# Mutating a minibinder against a DUF995 protein

This site on a DUF995 domain-containing protein from the Rhizobium/Agrobacterium group posed a mixed chemical problem. A binder had to cover exposed valine, isoleucine and tyrosine side chains on strands and a helix, while accommodating the hydroxyls and charges around them. All structures here were computer models, and all effects on binding were predicted from them, not measured.

Target sequence: MFKHSTFAPLIAVALFCLPAGAQAESFKSLTGQGYAVGPLAKNKAGIWGWTFMKSGTRYFCEMKVGVAYSGKEGMIGFTSSGRTISIDRGTYEANIGGPDASLPQYEDLKAGRLRASDVGSCRKQA

Starting binder, 68 residues: QSAKKKELKRALKEKEDDIKSSFSPKTFKQMKKAAKEYKKTGKIPKVKGFSLKMRQSLRFYIALLAIN

Here is the predicted structure of the unmutated complex.
Amino acid sequence: MFKHSTFAPLIAVALFCLPAGAQAESFKSLTGQGYAVGPLAKNKAGIWGWTFMKSGTRYFCEMKVGVAYSGKEGMIGFTSSGRTISIDRGTYEANIGGPDASLPQYEDLKAGRLRASDVGSCRKQA
Amino acid sequence: QSAKKKELKRALKEKEDDIKSSFSPKTFKQMKKAAKEYKKTGKIPKVKGFSLKMRQSLRFYIALLAIN
């Protein structure tokens, strides 16, 4: 009854639950563990993001930002193909009815001065 | 100038392709409809159920439309 069938399902469930959570990390988890954030870059797949590194262990965290302010006068859009599109801030704000407080600054993104909302999926690097 | 105009038209096409690849076909159609409404009224319509990322992407797309 409880010797061979019951224990086997429990063991299988435990094994099933471990790998996904241990390999997926969040911005808050990695920064809370003391990972250092590198500069903004594209990975091999052309996805914008940052390498988070601690003691030889590396994660790549994808950027979730599609649009950012750049300096006082500029805007940058980031495409899914890894390209950038630039327009002037004045044109953007005139057409949307004023400043967009939801947008990050590109200078902060480049430097790895990130908010949790800037960062998407983090995956451990080989 | 002609080179600048070509660059801006290319940027518009790139953003359109970005929206198409980044979002569901339904969301893409909703963004195209919102852009068409903007061209008629001069105002960005509010689209029900759009996330912050969708709204930011739509705003950037509309700004590109306005300069082309």

Binder helix 3 initially laid F60, A63, L64 and I67 across a patch including target V67, I85, I87 and Y92. Alongside, binder R59 formed a salt bridge with target D100, and binder Q56 hydrogen-bonded to target S102. From helix 1, E14 paired with target R83, while binder D18 and S21 bonded to target S80. Below, residues belong to the binder unless marked as the target's.

1. K15I/S22H/I67S gave a predicted loss against the starting design. I15 settled against target T79 and I85, and H22 against target S81, but serine gave up I67's packing on target I87 and T91. The binder also sat differently, so no single mutation could be blamed.

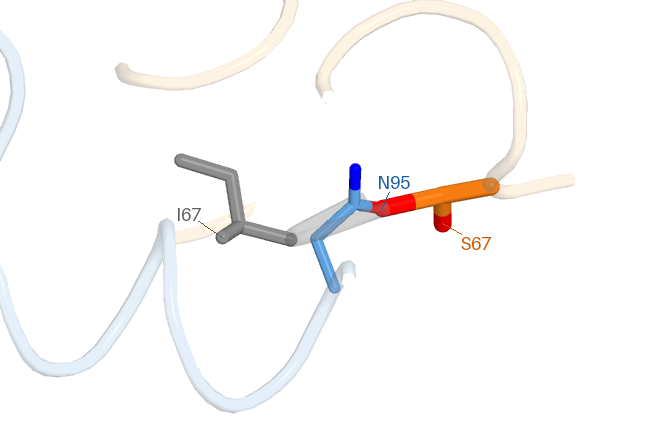
I67S near target N95, with the old binder laid onto the new pose, the old side chain gray, the new one orange and target residues blue. Here and below, any dashes link polar atoms that lie close in one sampled model; the description keeps to bonds found in a majority of the models.

2. Q56Y/R59Y/A66N was predicted to bind far worse. The mutant could not be placed reliably, so its contacts were unknown. Removing both Q56's hydrogen bonds to target S102 and R59's salt bridge was a plausible cause.

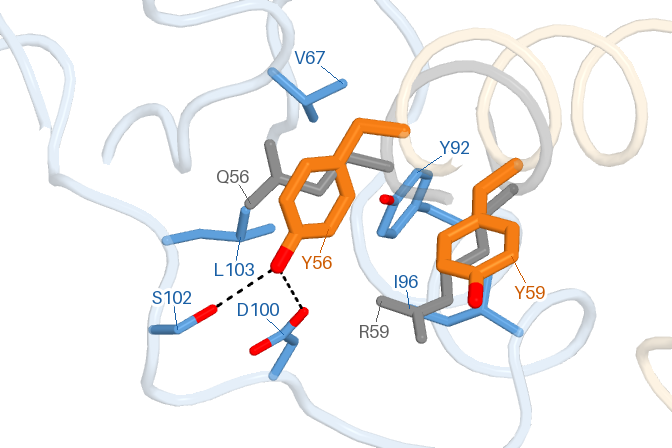
Q56Y/R59Y with target V67, Y92, I96, D100, S102 and L103.

3. E14Y/R59K/L64Y was far inferior by the score, and its position on the target was uncertain. Lysine kept the charge at 59, though not arginine's reach. The tyrosines replaced the acid that had paired with target R83 and the leucine that had fitted against target I85 and I87.

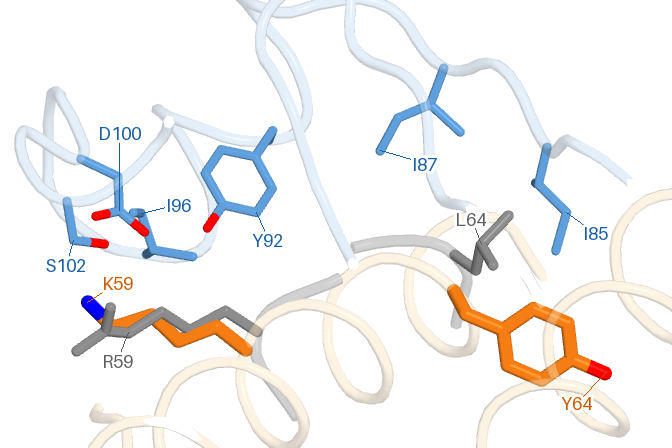
R59K/L64Y laid onto the earlier pose, with target I85, I87, Y92 and D100.

4. L52T/R59I/A66N brought a large predicted loss. I59 still lay against target Y92 and I96, and N66 against target N95, but the salt bridge was gone. T52 made no consistent contact, and Q56 switched its hydrogen bonding from target S102 to the backbone of target G66.

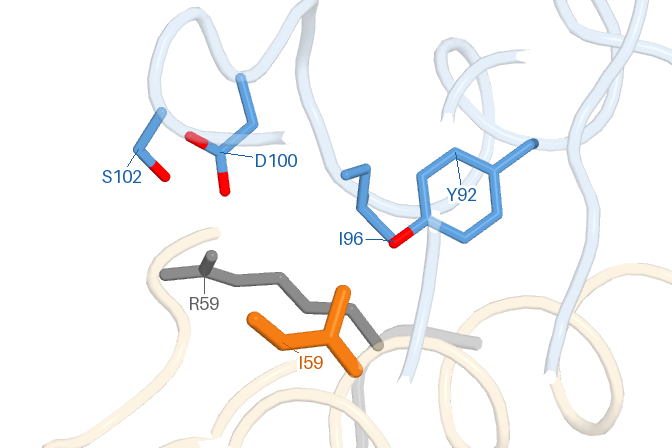
R59I with target Y92, I96, D100 and S102.

5. E14G/S21L/R59Y was predicted to bind much worse, and yielded no dependable model. It removed the salt bridges to target R83 and D100, plus a hydroxyl bonded to target S80. Glycine may also have destabilized helix 1.

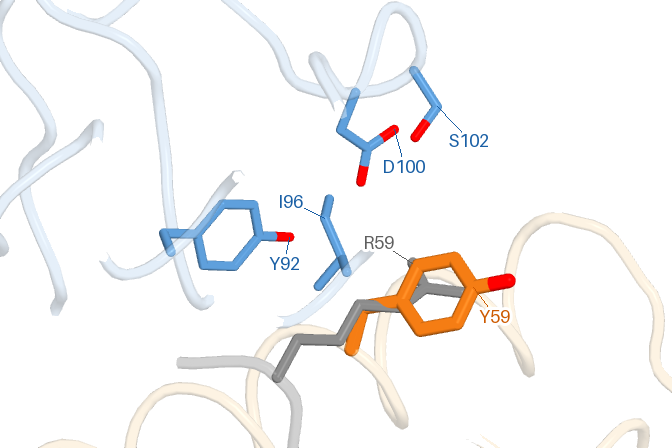
R59Y with target Y92, I96, D100 and S102.

6. L52S was inferior by the score. Leucine had only grazed target S102, and serine made no lasting contact. As in mutant 4, Q56 left target S102 for target G66, suggesting that L52 helped to position its neighbor one turn along the helix.

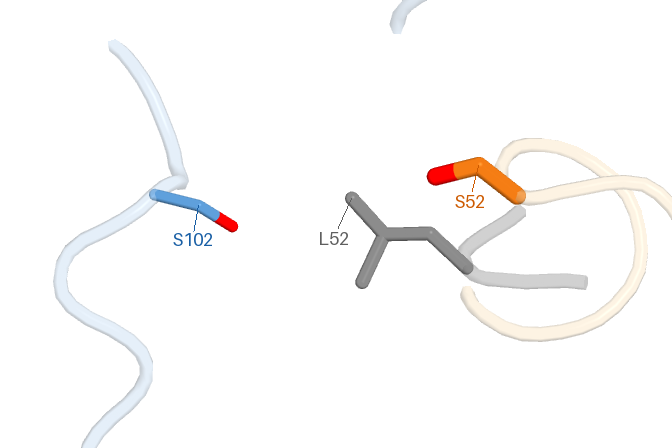
L52S beside target S102.

7. A11I/I44H/L52Y produced a large predicted loss. I11 remained marginal, while H44 added a hydrogen bond to the backbone of target I96 and Y52 added one to target S102. However, Q56 again lost its bonds to that serine. The new bonds may not have repaid this, or the cost of stripping water from polar groups.

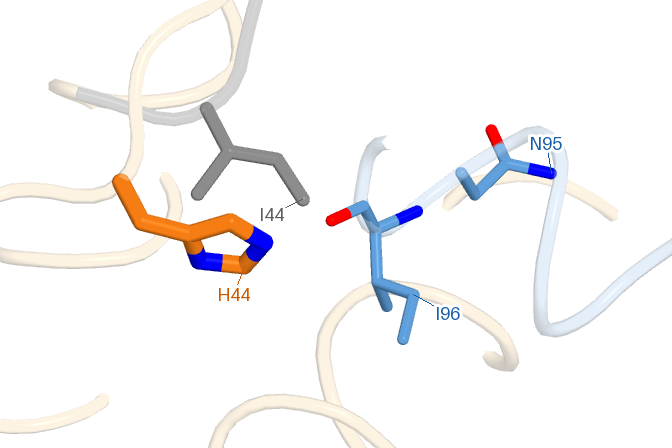
I44H with target N95 and I96.

8. S22T gave a predicted gain and became the running best, so later mutants carried it. Like serine, threonine only brushed target S80, leaving the gain unexplained locally. Elsewhere, Y38 gained packing against target N95 and K53 bonded to the backbones of target K64 and S117, although F60 and L64 each lost some packing. The extra methyl may have subtly reseated the binder.

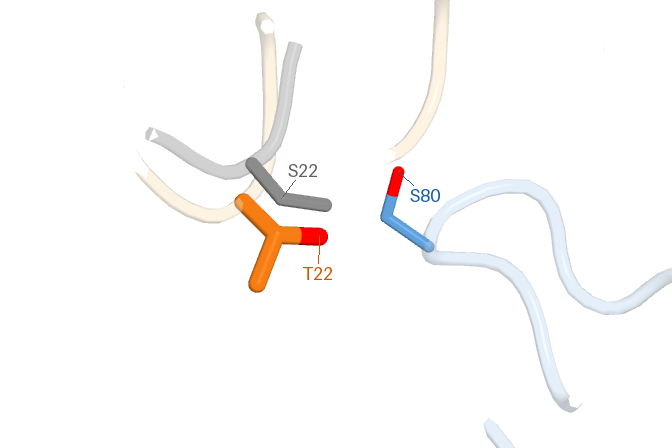
S22T beside target S80.

9. D18N/K53L/A63L was far inferior to the new running best by the score, with no trustworthy placement. It neutralized the aspartate bonded to target S80 and removed K53's hydrogen-bonding amine. Leucine at 63 might also have crowded target Y92, where alanine had fitted.

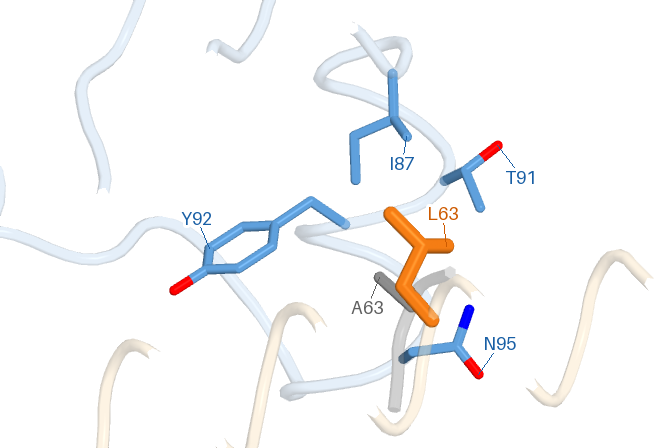
A63L laid onto the earlier pose, with target I87, T91, Y92 and N95.

10. S57L was predicted to bind far worse. Serine had scarcely reached target V67, whereas leucine pressed on target G66, and K53 lost its packing against target K64. There may have been little room for bulk here, though these modest changes did not fully explain the size of the loss.

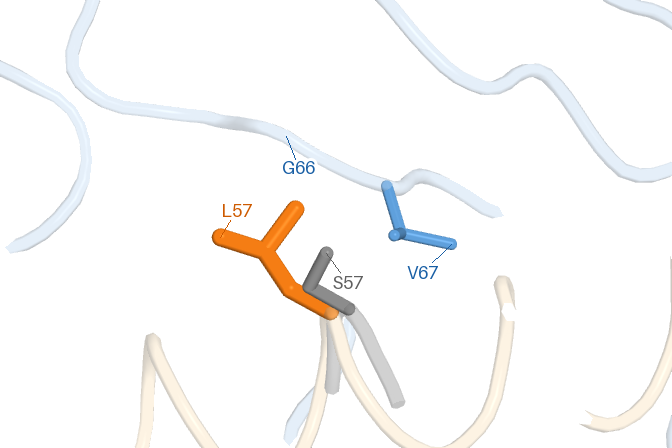
S57L with target G66 and V67.

11. R59V led to a large predicted loss. Arginine had laid its hydrocarbon stem against target Y92 and I96 while delivering a charge to target D100. Short, neutral valine met target Y92 and N95 instead. The binder shifted, and even S21, on another helix, lost its bond to target S80.

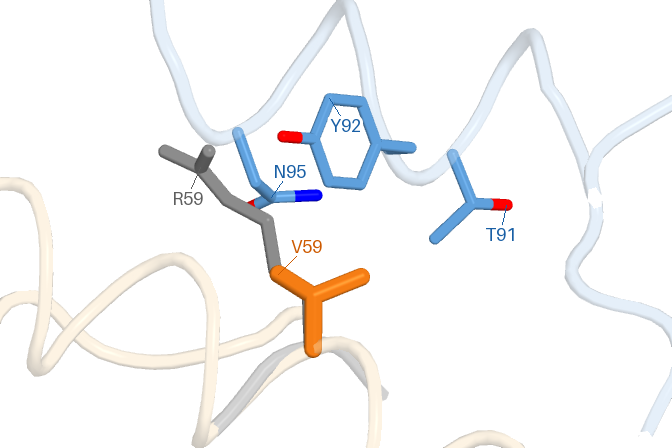
R59V with target T91, Y92 and N95, the old binder laid onto the new pose.

12. K53I was much inferior by the score. Isoleucine packed against target V65 and G66 but could not replace lysine's bonds to the backbones of target K64 and S117. Y38 and Q56 also lost hydrogen bonds. A long, positively charged side chain seemed better suited to this exposed backbone.

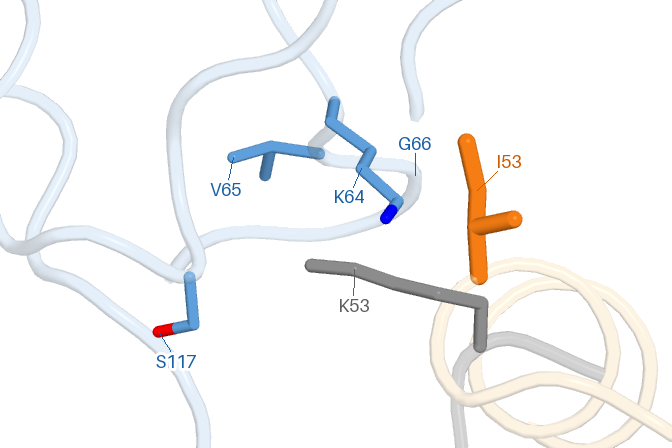
K53I with target K64, V65, G66 and S117.

13. D18E was predicted to bind worse. Glutamate touched target T79 and S80, but the hydrogen bonds to that serine from both D18 and S21 disappeared. With the charge unchanged, the extra methylene probably spoiled the fit against the loop.

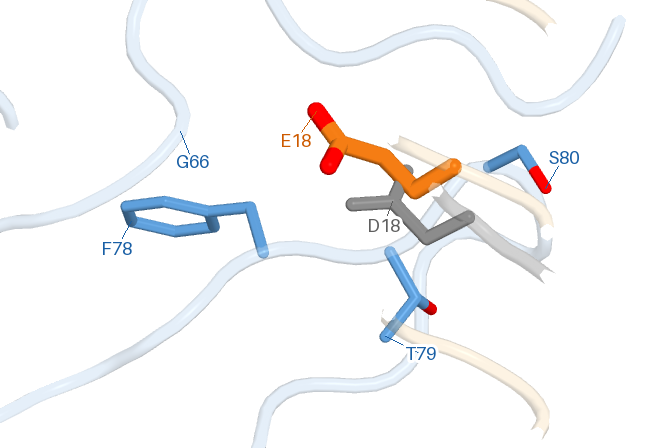
D18E with target G66, F78, T79 and S80.

14. S21E/R59D/F60N gave a large predicted loss, and no credible complex emerged. In the old pose, D59 would have faced the like charge of target D100. A small polar amide would also have replaced the ring covering target V67, I76, G77, I85 and I87.

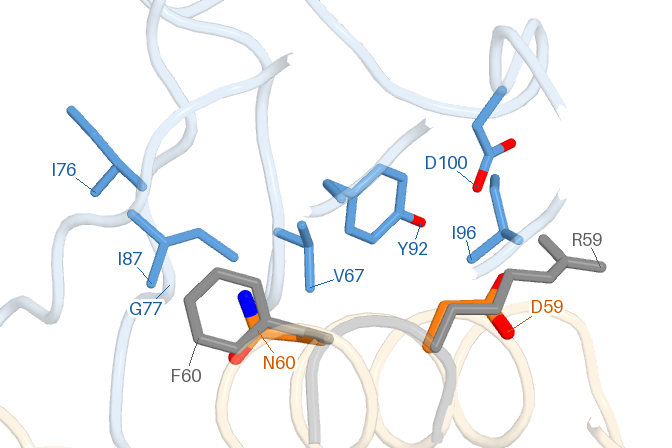
R59D/F60N laid onto the earlier pose, with target V67, I87, Y92, I96 and D100.

15. E14D/F60H/A63V was predicted to bind much worse. The mutations shortened the acid paired with target R83, put a more polar ring over the hydrophobic strands and added branching beside target Y92. Any of these could have mattered, and the model was too uncertain to distinguish them.

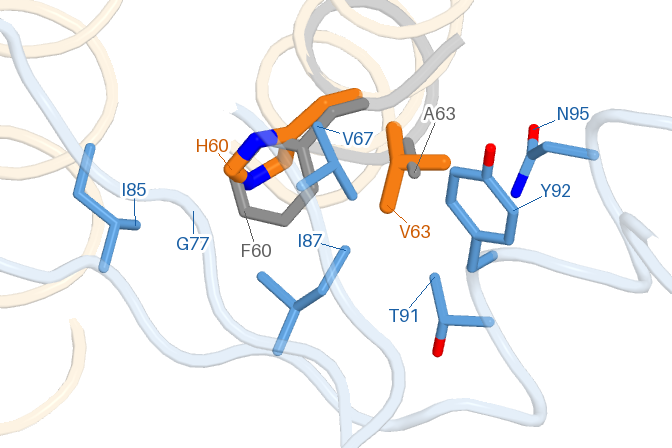
F60H/A63V laid onto the earlier pose, with target V67, G77, I85, I87 and Y92.

16. With R59Q came a large predicted loss. Glutamine preserved the packing on target Y92 and I96 and even hydrogen-bonded to the tyrosine. The salt bridge vanished, however, as did K53's bonds to the target backbone. A neutral polar group was apparently no substitute for arginine's charged tip.

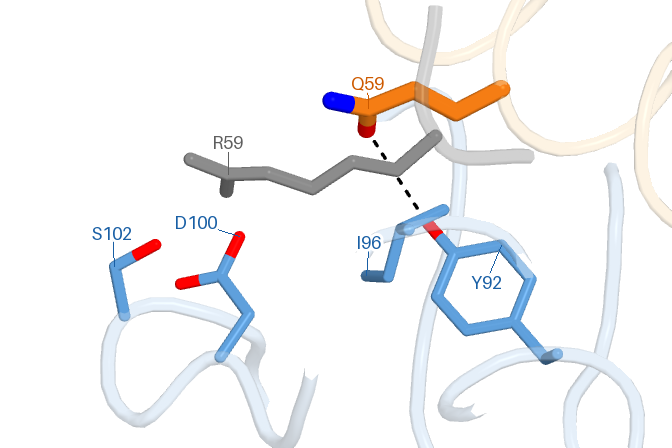
R59Q with target Y92, I96, D100 and S102.

17. F60R was far inferior by the score. This mutation alone left the binder without a well-defined seat. Phenylalanine had covered the nonpolar surface around target V67, G77 and I87, where burying a charge would probably have been costly.

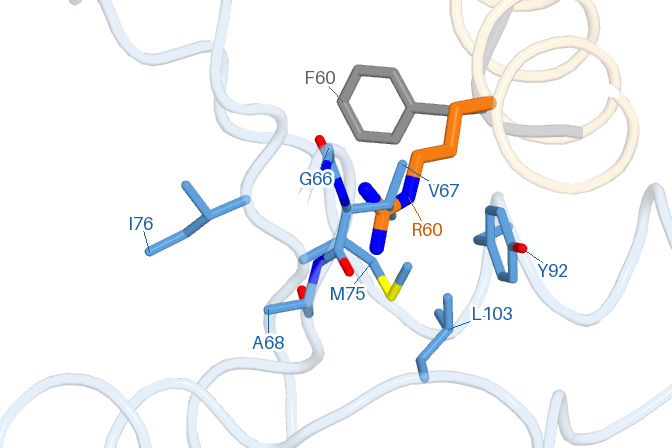
F60R laid onto the earlier pose, with target V67, M75, I76, Y92 and L103.

18. R59I, now without its companions from mutant 4, was predicted to bind far worse. The binder took a different pose, with isoleucine against target Y92 and N95 and no salt bridge to target D100. As with valine, hydrophobic contact alone seemed insufficient.

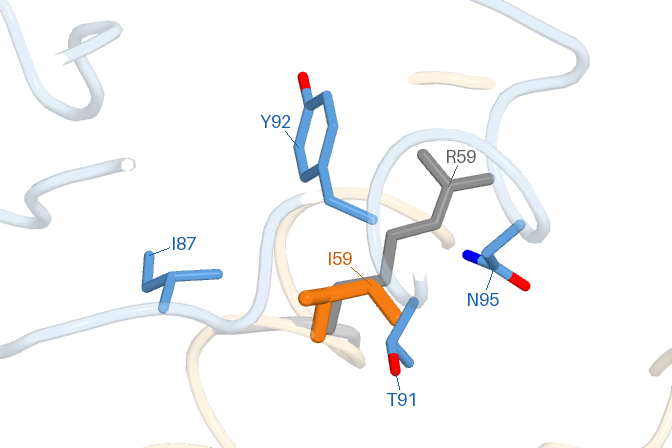
R59I with target I87, T91, Y92 and N95, the old binder laid onto the new pose.

19. Y38H/K53R/I67M was predicted to bind better and became the running best. H38 kept the packing and backbone bond to target N95, R53 lay against target K64 without lysine's hydrogen bonds, and M67 still covered target I87 and T91. On helix 1, K4 gained a bond to the backbone of target S86, E7 met target I85 and E14 bonded to target T79. In exchange, E14 lost its packing on target R83, and D18 its backbone bond to target S80. No one mutation could be credited.

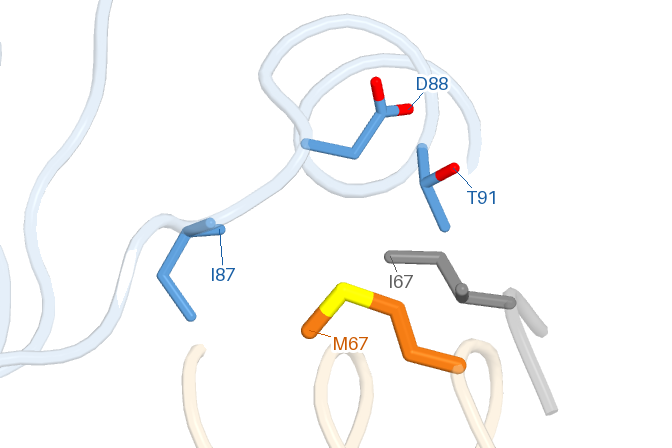
I67M with target I87, D88 and T91.

The best design overall combined S22T/Y38H/K53R/I67M. It was far superior to the start by the score, and its interface was modelled with confidence.

Final sequence: QSAKKKELKRALKEKEDDIKSTFSPKTFKQMKKAAKEHKKTGKIPKVKGFSLRMRQSLRFYIALLAMN

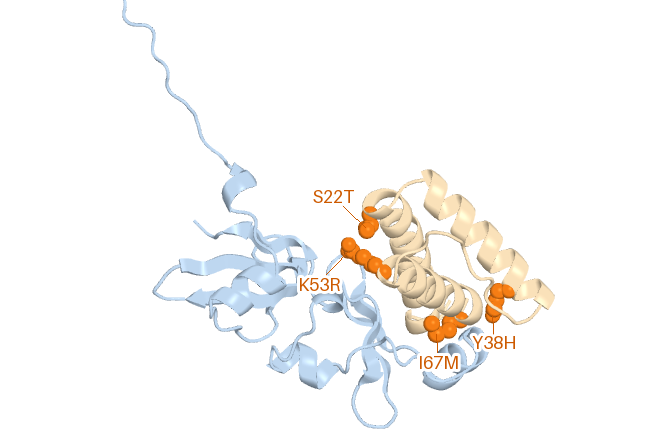
The final complex, with the target pale blue, the binder pale orange and the side chains changed from the start as orange spheres.

For this target, the predictions favored an interface built on binder helix 3, with phenylalanine at 60 over the hydrophobic strands and arginine at 59 reaching across target Y92 and I96 to target D100. Every mutant that changed either position suffered a large predicted loss. Around them, they favored small residues at 57 and perhaps 63, lysine or arginine at 53, and leucine at 52 with Q56 bonded to target S102. Evidence from combined mutations also pointed to a nonpolar side chain at 67 and a hydrogen-bonding ring at 38.

On helix 1, the predictions preferred aspartate to glutamate at 18 and threonine to serine at 22, both beside target S80. They argued against putting charge into the hydrophobic patch, replacing the basic residues at 53 and 59 with hydrocarbon, or adding peripheral contacts at the expense of Q56's hydrogen bonds.